Researcher: The target is a transporter substrate-binding domain-containing protein from Shewanella.

Target sequence: MRFIVCVCALLVTLSGHAATEVVIGSALNRPPYILEDSESGLELEIVRAALKASGFDARFKFYSQKRLQLYYMKDRIEAAMSVNAAAGLSGYPSDYYIYYQDVAVTLASRQLTFSELNQLQGYSLVAYEGAQYMLGETFQRLSNKTIYREVDPQELQNRMLYLGRIDVAVADKYVFLANNKFVGPDIDSTQPLQFHEVFPRTPYRVMFHNSVVRDAFNRGLAEIRKNGEYDRLVKQFLN

Starting minibinder: GLDPDQNKDAEVLSIDREKGEAKVLVMTIPKKTITVKLLKENKDAQKVKVEDYVNVMYSEEEKAWVLHQKLTD

Structure prediction before any mutation:
């Protein structure tokens, strides 16, 4: 019986250490969600943890959105993460693993209250490149009727808001907070903020070529949500 | 049929500029050929060539699939 148990234990350890690698395409650097240099961030760690719970190891590659879609279609990557319904990828979609939400950001000292997008009318706005066409027709009309700027690099939104040069910044809450690191020493980024949820949340999924790997991802995602690992990752990256 | 709430990535098979249409191969499983409109106001639709990879979208206004974006340069 000891020999049979040792053989079973050896097979189990070899299987565990020989976990199948999955090549996953990701979007480009977007702190705190995607950190290319360290291959980390909330999105990557959720995907890594969900696959690991089912015995798969993720290997990430980072692409622009167009290249991500192209290389997925050409089978150069086994899965594409950081995608929503607009991406048009085919295959086996995962359950949603994360939500993004653009918000209206204001200095708390302004004591502004917004519960609906139309209430931004008459306020000056700064957003990220492309936002006017990505955030729906109401936002497009509203931005056309006020002082409206799109900036690149995106941390210029933070500078303009903290300097009082614009009333409202439009960005994902945690991207805005992460960009406080890059505003420069002349900016007081400790000023209190208000975040106004005037946009819907956008769900993201992983698209897989292989349904067995997709099913394993979904099981692992459910497990890390149930055992508290998902919430620990959220707290780790979205402090 | 194809879910109209989901854009689709496809390869352009043929183009009919007189009709303002293209045949595209949607990369579903199995792959499907559909006809999409090439709207005059869409710059990518007016530049697209055979063998390009594209994103297509269901347009409620057109009641048809349309070329949305060119993925190849």
């Amino acid at each position: 019986m000891r020999f049979i148990v040792c053989v079973c234990a050896l097979l189990v350890t070899l299987s565990g250490h020989a976990a199948t690698e999955v090549v996953i395409g990701s979007a480009l650097n977007r702190p705190p969600y995607i950190l290319e240099d360290s291959e980390s961030g909330l999105e990557l760690e959720i995907v890594r943890a969900a696959l690991k719970a089912s015995g798969f190891d993720a290997r990430f590659k980072f692409y622009s959105q167009k290249r991500l879609q192209l290389y997925y279609m050409k089978d150069r990557i086994e899965a594409a993460m950081s995608v929503n319904a607009a991406a048009g990828l085919s295959g086996y979609p995962s359950d949603y693993y994360i939500y993004y939400q653009d918000v209206a950001v204001t200095l708390a000292s302004r004591q502004l209250t917004f519960s609906e997008l139309n209430q931004l009318q008459g306020y000056s706005l700064v957003a990220y490149e492309g936002a006017q066409y990505m955030l729906g027709e109401t936002f497009q009309r509203l931005s056309n009727k006020t002082i409206y700027r799109e900036v690149d690099p995106q941390e210029l939104q933070n500078r303009m808001l903290y300097l009082g040069r614009i009333d409202v910044a439009v960005a994902d809450k945690y991207v805005f907070l992460a960009n406080n690191k890059f505003v420069g020493p002349d900016i007081d980024s400790t000023q209190p903020l208000q975040f106004h949820e005037v946009f819907p949340r956008t769900p993201y999924r992983v698209m897989f070529h292989n349904s067995v790997v997709r099913d394993a991802f979904n099981r692992g995602l459910a497990e890390i949500r149930k055992n508290g690992e998902y919430d620990r990752l959220v707290k780790q990256f979205l402090n | 049929g194809l879910d109209p709430d989901q854009n689709k990535d496809a390869e352009v098979l043929s183009i009919d500029r007189e009709k303002g249409e293209a045949k595209v191969l949607v990369m579903t499983i199995p792959k499907k050929t559909i006809t999409v409109k090439l709207l005059k106001e869409n710059k990518d639709a007016q530049k697209v060539k055979v063998e390009d990879y594209v994103n297509v979208m269901y347009s409620e206004e057109e009641k048809a699939w349309v070329l949305h974006q060119k993925l190849t340069d």

Modeller: All structures and binding effects discussed here are computed predictions, not measurements.

Researcher: The first trial is p.Gln6Met + p.Lys8Thr. Binder Gln6, in a loop, rests against target Ala85, while Lys8, on the binder's first strand, grazes target Gly88. Is predicted binding tighter or looser?

Modeller: Far looser, by prediction. No reliable bound arrangement emerges, so there are no new contacts to interpret, and neither mutation can be singled out.

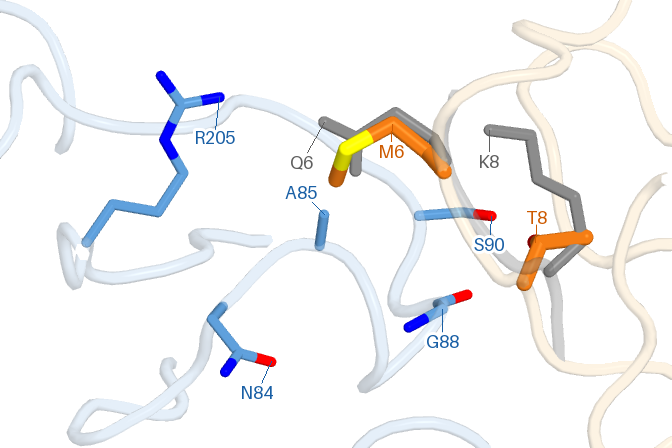
The p.Gln6Met + p.Lys8Thr sites near target Ala85 and Gly88, with old side chains gray, new ones orange and target residues blue. In every panel, a dashed line is a polar contact in that particular model; the text goes by what most predictions agree on, which may be fewer bonds.

Researcher: Binder Gln69, on the fifth strand, lies against target Lys66. How do you rate p.Gln69Glu?

Modeller: Most likely very harmful, with no convincing complex predicted. An acid beside a lysine looks attractive, but the cost of stripping water from its charge may outweigh any pairing.

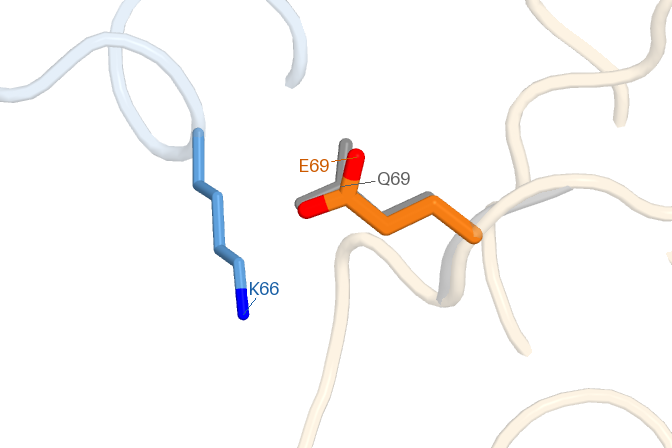
Binder p.Gln69Glu beside target Lys66.

Researcher: Binder loop residue Asn7 makes a backbone-to-backbone hydrogen bond with target Ala85, and both touches target Ala86 and bonds to its backbone. Would modelled binding be better or worse after p.Asn7Ile?

Modeller: Much worse, by prediction, and the binder finds no definite position. Isoleucine's side chain cannot hydrogen-bond, and its branching may crowd this loop.

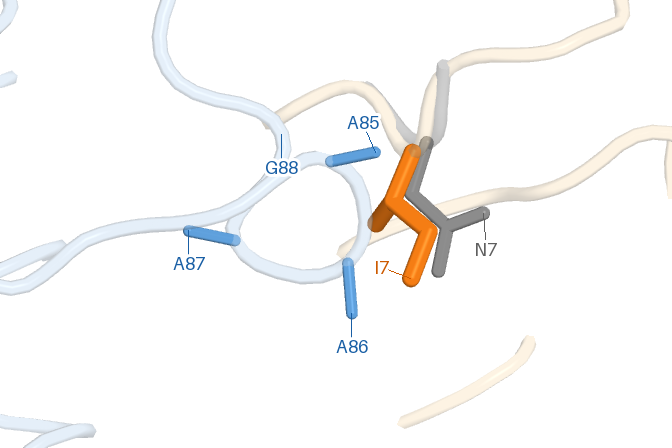
Binder p.Asn7Ile beside target Ala85 and Ala86.

Researcher: What happens to computed affinity with p.Lys8Gln + p.Tyr53Ile + p.Asn55Phe? Binder Lys8 grazes target Gly88. On the binder's fourth strand, Tyr53 covers target Leu70, Met73 and Lys74, and binder Asn55 bonds to the target backbone at Ala86 and Ala87.

Modeller: Predicted affinity falls steeply, leaving no trustworthy complex. Losing either the broad aromatic surface or the amide's hydrogen bonds could be responsible.

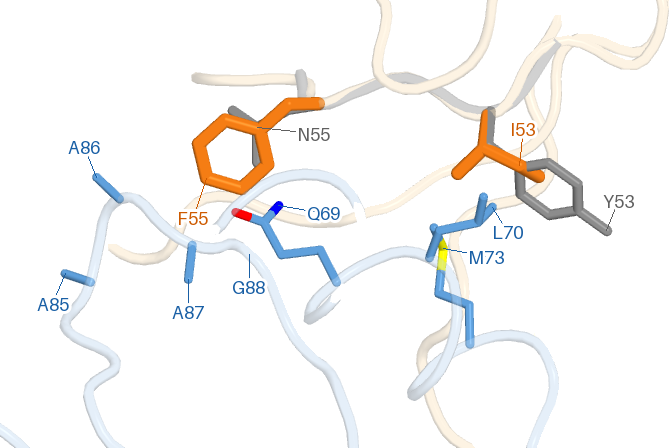
Binder p.Tyr53Ile + p.Asn55Phe near target Leu70, Met73, Ala86 and Ala87.

Researcher: Tighter or looser after p.Thr28Tyr + p.Ile29Lys + p.Tyr53Phe, as modelled? In a binder loop, Thr28's backbone bonds to target Ser90, and Ile29 skims target Gly91 and Tyr92. Binder Tyr53 sits on the target's helical patch around Met73.

Modeller: Much looser in the prediction, with no settled placement. Phenylalanine removes only a hydroxyl, but the accompanying loop mutations prevent us from telling whether that group matters.

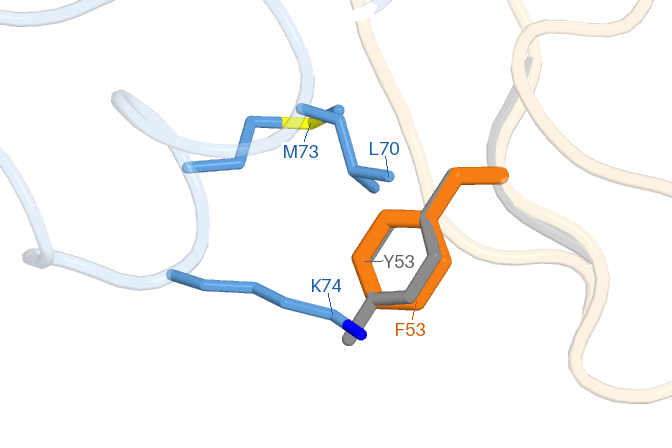
Binder p.Tyr53Phe against target Leu70, Met73 and Lys74.

Researcher: Rate p.Gln69Tyr, replacing the binder glutamine that lies against target Lys66.

Modeller: Beneficial, the prediction suggests, so it replaces the starting design as the baseline. The tyrosine keeps the Lys66 contact and adds a hydrogen bond to the target's own Gln69, although binder Thr28 loses its bond to target Ser90. The ring probably suits the lysine's hydrocarbon stem while carrying a hydroxyl to a new partner.

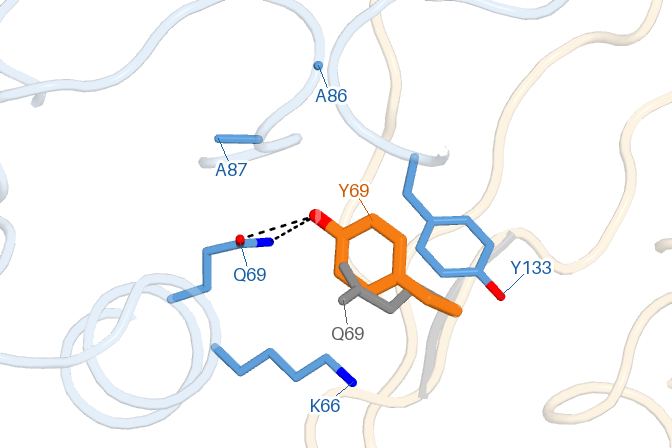
Binder p.Gln69Tyr among target Lys66, Gln69 and Tyr133.

Researcher: Is that baseline predicted to bind better or worse after p.Lys8Gln + p.Asp9Tyr? Binder Lys8 brushes target Gly88. Binder Asp9, on the same strand, nestles against target Gln69, Met73 and Gly88, hydrogen-bonding to Gln69 and pairing backbones with Gly88.

Modeller: Far worse, as modelled, with no dependable binding geometry. Tyrosine may be too bulky for the aspartate's niche, though its effect is not isolated.

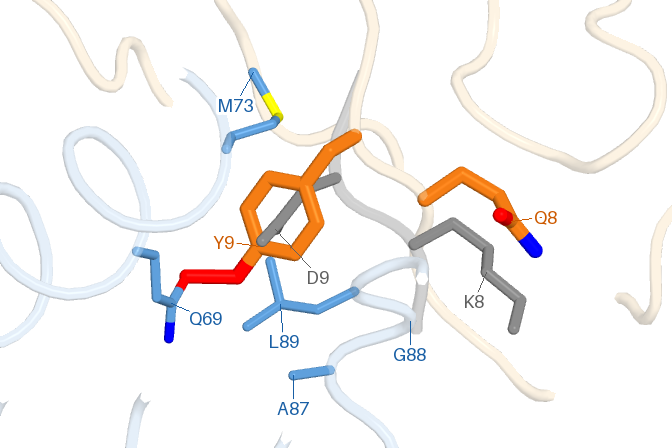
Binder p.Lys8Gln + p.Asp9Tyr near target Gln69, Met73 and Gly88.

Researcher: What happens to predicted affinity when p.Tyr53Asp replaces the binder ring covering target Leu70, Met73 and Lys74?

Modeller: Computed affinity drops sharply, and no credible complex remains. Those side chains offer a largely greasy surface, which a short, charged aspartate probably cannot cover, even with a lysine nearby.

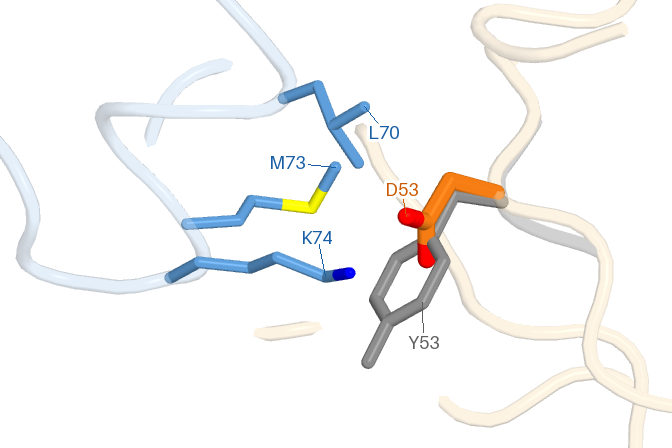
Binder p.Tyr53Asp facing target Leu70, Met73 and Lys74.

Researcher: Is modelled binding tighter or looser after p.Asn7Leu + p.Lys8Tyr + p.Thr28Ser? In this baseline, Asn7 bonds to target Ala86's backbone, while binder Lys8 and Thr28 just reach target Gly88 and Ser90, respectively.

Modeller: Looser, by prediction. Binder Leu7 touches Ala86 without the hydrogen bond, Tyr8 skims target Gly88 and Ser90, and binder Ser28 stays marginal. The missing bond is a plausible cause, though three residues change together.

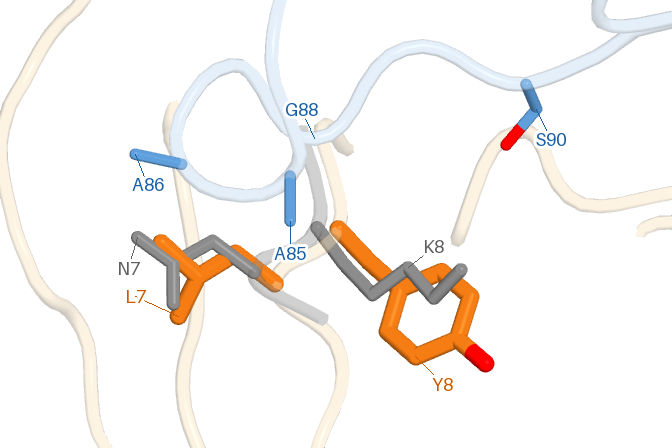
Binder p.Asn7Leu + p.Lys8Tyr near target Ala86, Gly88 and Ser90.

Researcher: Rate p.Asn7Glu + p.Glu61Gln + p.Leu71Arg, all in binder loops. Asn7 bonds to target Ala86, Glu61 has no consistent partner, and Leu71 leans on target Lys66 and Gln69.

Modeller: Most likely very harmful, and the prediction cannot place the binder reliably. Arginine could repel target Lys66, and glutamate's side chain cannot donate asparagine's hydrogen bond. Either might contribute.

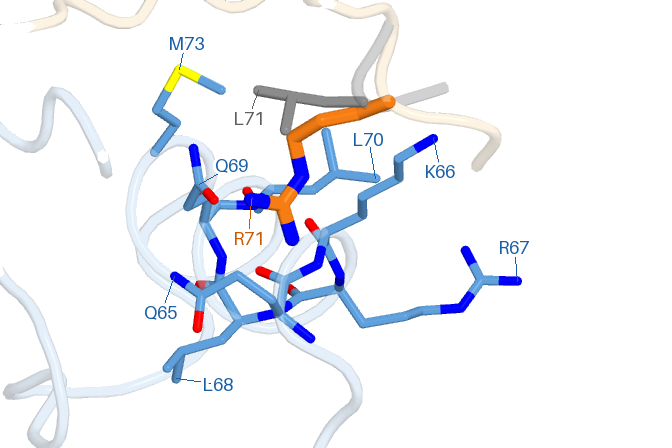
Binder p.Leu71Arg beside target Lys66 and Gln69.

Researcher: Is expected binding better or worse after p.Lys8His + p.Asp9Asn? Binder Lys8 grazes target Gly88, while Asp9 touches target Met73 and bonds to target Gln69 and Gly88.

Modeller: Better, as modelled, and both mutations join the baseline. Binder His8 remains peripheral. Asn9 keeps the Met73 and Gly88 contacts, gives up target Gln69 and bonds to target Ala87's backbone. An amide can donate to a backbone carbonyl where aspartate cannot, which may explain the gain, although histidine could contribute.

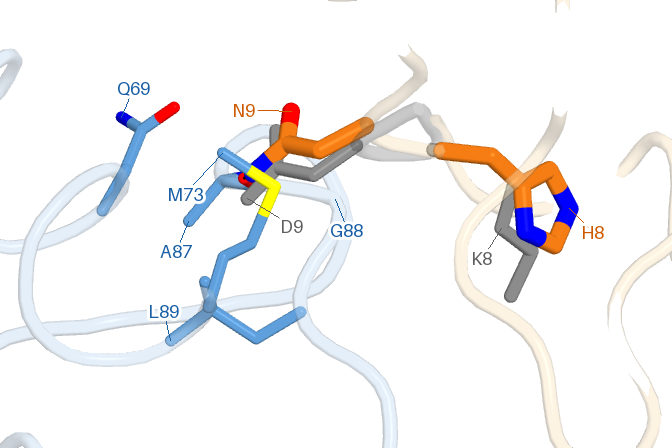
Binder p.Lys8His + p.Asp9Asn near target Met73, Ala87 and Gly88.

Researcher: What happens to computed affinity with p.Asn7Asp + p.Met27Phe? Binder Asn7 bonds to target Ala85 and Ala86. Binder loop residue Met27 meets target Met73 and bonds through its backbone to target Ser90.

Modeller: Affinity is expected to fall a long way, with no clear bound position. Aspartate lacks the amide donor, and a rigid ring may fit poorly where methionine can bend, but these effects are not separated.

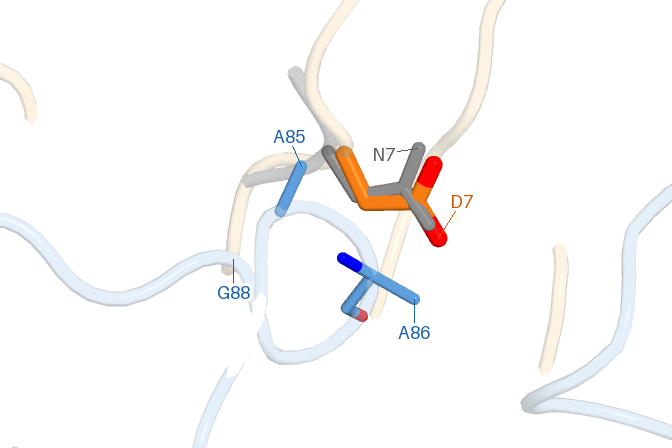
Binder p.Asn7Asp near target Ala85, Ala86 and Gly88.

Researcher: Is predicted binding tighter or looser after p.His8Leu + p.His68Ser + p.Leu71Ser? Binder His8 brushes target Gly88, fifth-strand His68 has no stable contact, and Leu71 rests on target Lys66 and Gln69.

Modeller: Far looser, as computed, and the bound arrangement is uncertain. Serine may be too small to replace leucine against the target helix, though the other mutations could matter too.

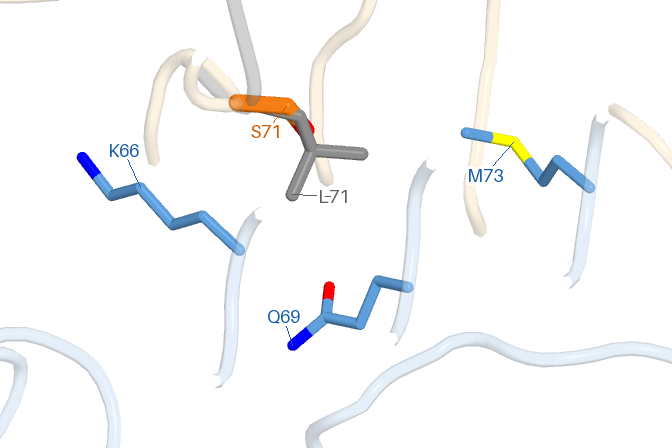
Binder p.Leu71Ser near target Lys66, Gln69 and Met73.

Researcher: Rate p.Asn7Ser. In the baseline, binder Asn7 bonds to target Ala85 and Ala86 and rests against the latter.

Modeller: Harmful, by prediction. Binder Ser7 bonds to the target backbone at Ala86 and Gly88, and binder Asn9 gains a bond to Gly88. However, the Ala85 bond and Ala86 packing disappear, as does binder Asn55's bond to Ala86. The new bonds apparently do not compensate for disturbing this network.

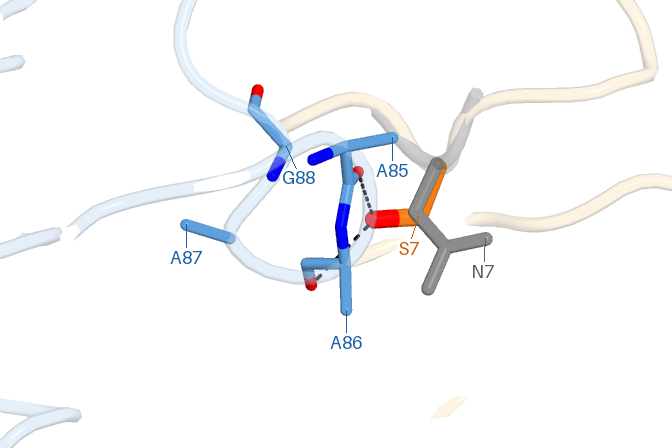
Binder p.Asn7Ser near target Ala85, Ala86 and Gly88.

Researcher: Would modelled binding be better or worse after p.Gln6Lys + p.Tyr69Gln + p.Leu71Lys? Binder Gln6 touches target Ala85, while binder Tyr69 and Leu71 both engage target Lys66 and Gln69.

Modeller: Far worse, apparently, with no reliable complex predicted. This undoes the helpful tyrosine mutation and puts a positive charge near target Lys66, either of which might disrupt that patch.

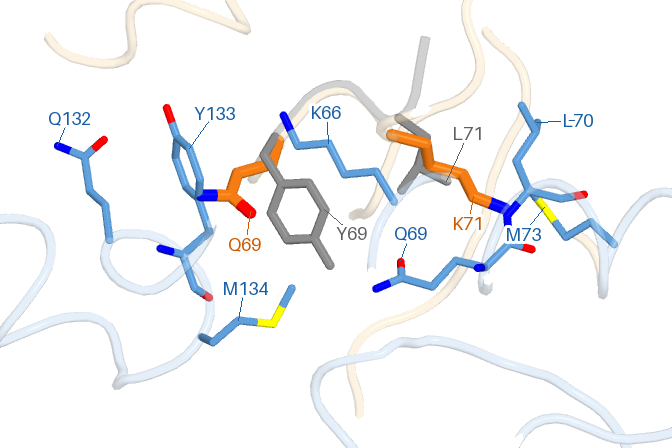
Binder p.Tyr69Gln + p.Leu71Lys near target Lys66, Gln69 and Tyr133.

Researcher: What happens to expected affinity with p.Asn7Ile + p.Asn9Leu + p.Tyr69Arg? Both binder asparagines bond to the target backbone between Ala85 and Gly88, and binder Tyr69 engages target Lys66 and Gln69.

Modeller: Predicted affinity plunges, and no definite complex forms. Both amides are lost, and arginine may repel Lys66. Since p.Asn7Ile alone is very damaging in the starting design, the others' contributions are unclear.

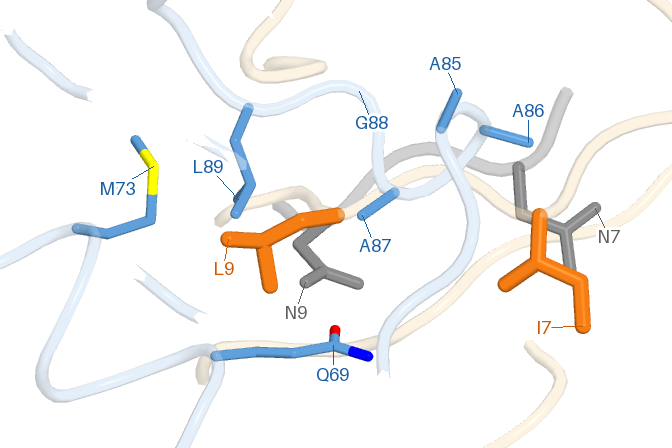
Binder p.Asn7Ile + p.Asn9Leu near target Met73 and Ala85 through Gly88.

Researcher: Is computed binding tighter or looser after p.Val56Leu + p.Met57Lys + p.His68Leu? None of these residues, on the binder's fourth and fifth strands, consistently touches the target.

Modeller: Tighter, as modelled, and all three enter the baseline. Binder Leu68 settles against target Tyr133, Lys57 just reaches target Glu137, and Leu56 still lacks a steady partner. Binder Asn9 adds a bond to target Gly88's backbone. Hydrophobic contact with the tyrosine ring plausibly extends the interface, but no mutation earns individual credit.

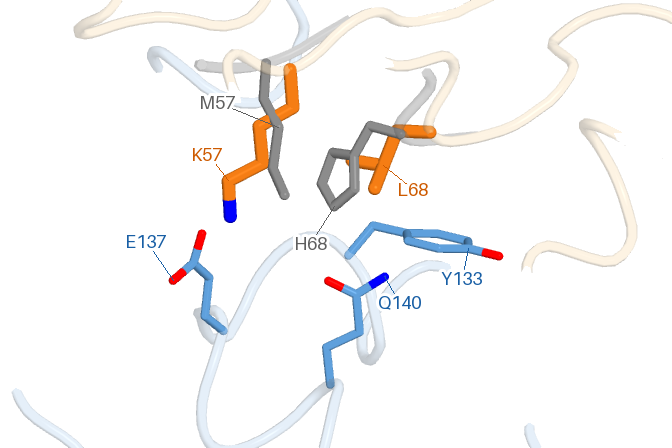
Binder p.Met57Lys + p.His68Leu near target Tyr133, Glu137 and Gln140.

Researcher: Rate p.Asn7Pro, replacing the binder asparagine that bonds to target Ala85 and Ala86.

Modeller: Harmful, the prediction suggests. Proline touches both alanines but bonds to neither, and binder Asn55 loses its Ala86 bond, although Asn9 gains one to target Gln69. Proline has neither a backbone NH nor a side-chain amide, which probably explains the loss.

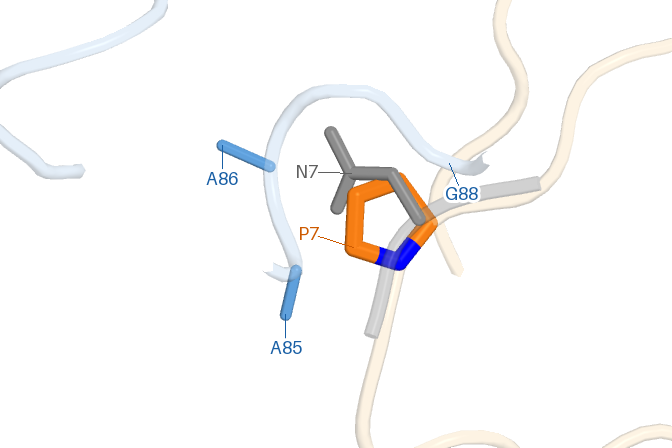
Binder p.Asn7Pro beside target Ala85 and Ala86.

Researcher: Which design is best overall?

Modeller: The one carrying p.Lys8His + p.Asp9Asn + p.Val56Leu + p.Met57Lys + p.His68Leu + p.Gln69Tyr. It is predicted to bind far better than the start, with a confidently modelled interface.

Final sequence: GLDPDQNHNAEVLSIDREKGEAKVLVMTIPKKTITVKLLKENKDAQKVKVEDYVNLKYSEEEKAWVLLYKLTD

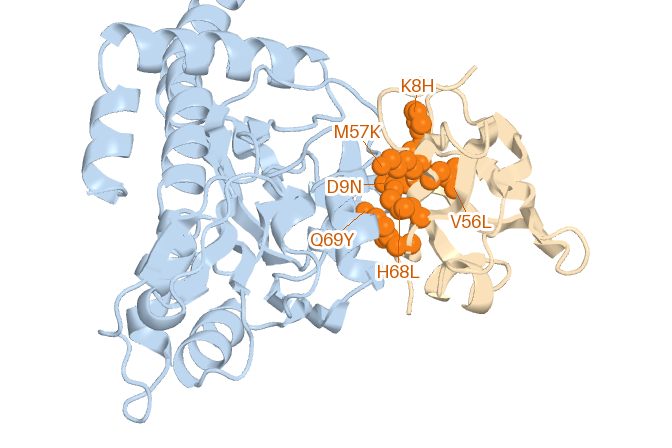
The final complex, with the target pale blue, the binder pale orange and side chains differing from the start as orange spheres.

Researcher: What does this target want from a binder?

Modeller: Along the target backbone from Ala85 to Gly88, the predictions favor compact hydrogen-bonding amides: asparagines at binder positions 7, 9 and 55, with the clearest evidence at 7.

On the target's helices, they favor aromatic and hydrophobic side chains. Binder Tyr53 covers target Leu70, Met73 and Lys74, with binder Met27 also meeting Met73. Binder Tyr69 and Leu71 engage target Lys66 and Gln69, while binder Leu68 and Tyr69 share target Tyr133. Binder Glu61 forms a salt bridge with target Arg141 in the final model, though its value is not isolated.

The predictions argue against replacing binder Asn7 or putting acids at positions 53 and 69. Less certainly, because those mutations come in groups, they also disfavor bulky residues at 9 and small or positively charged ones at 71.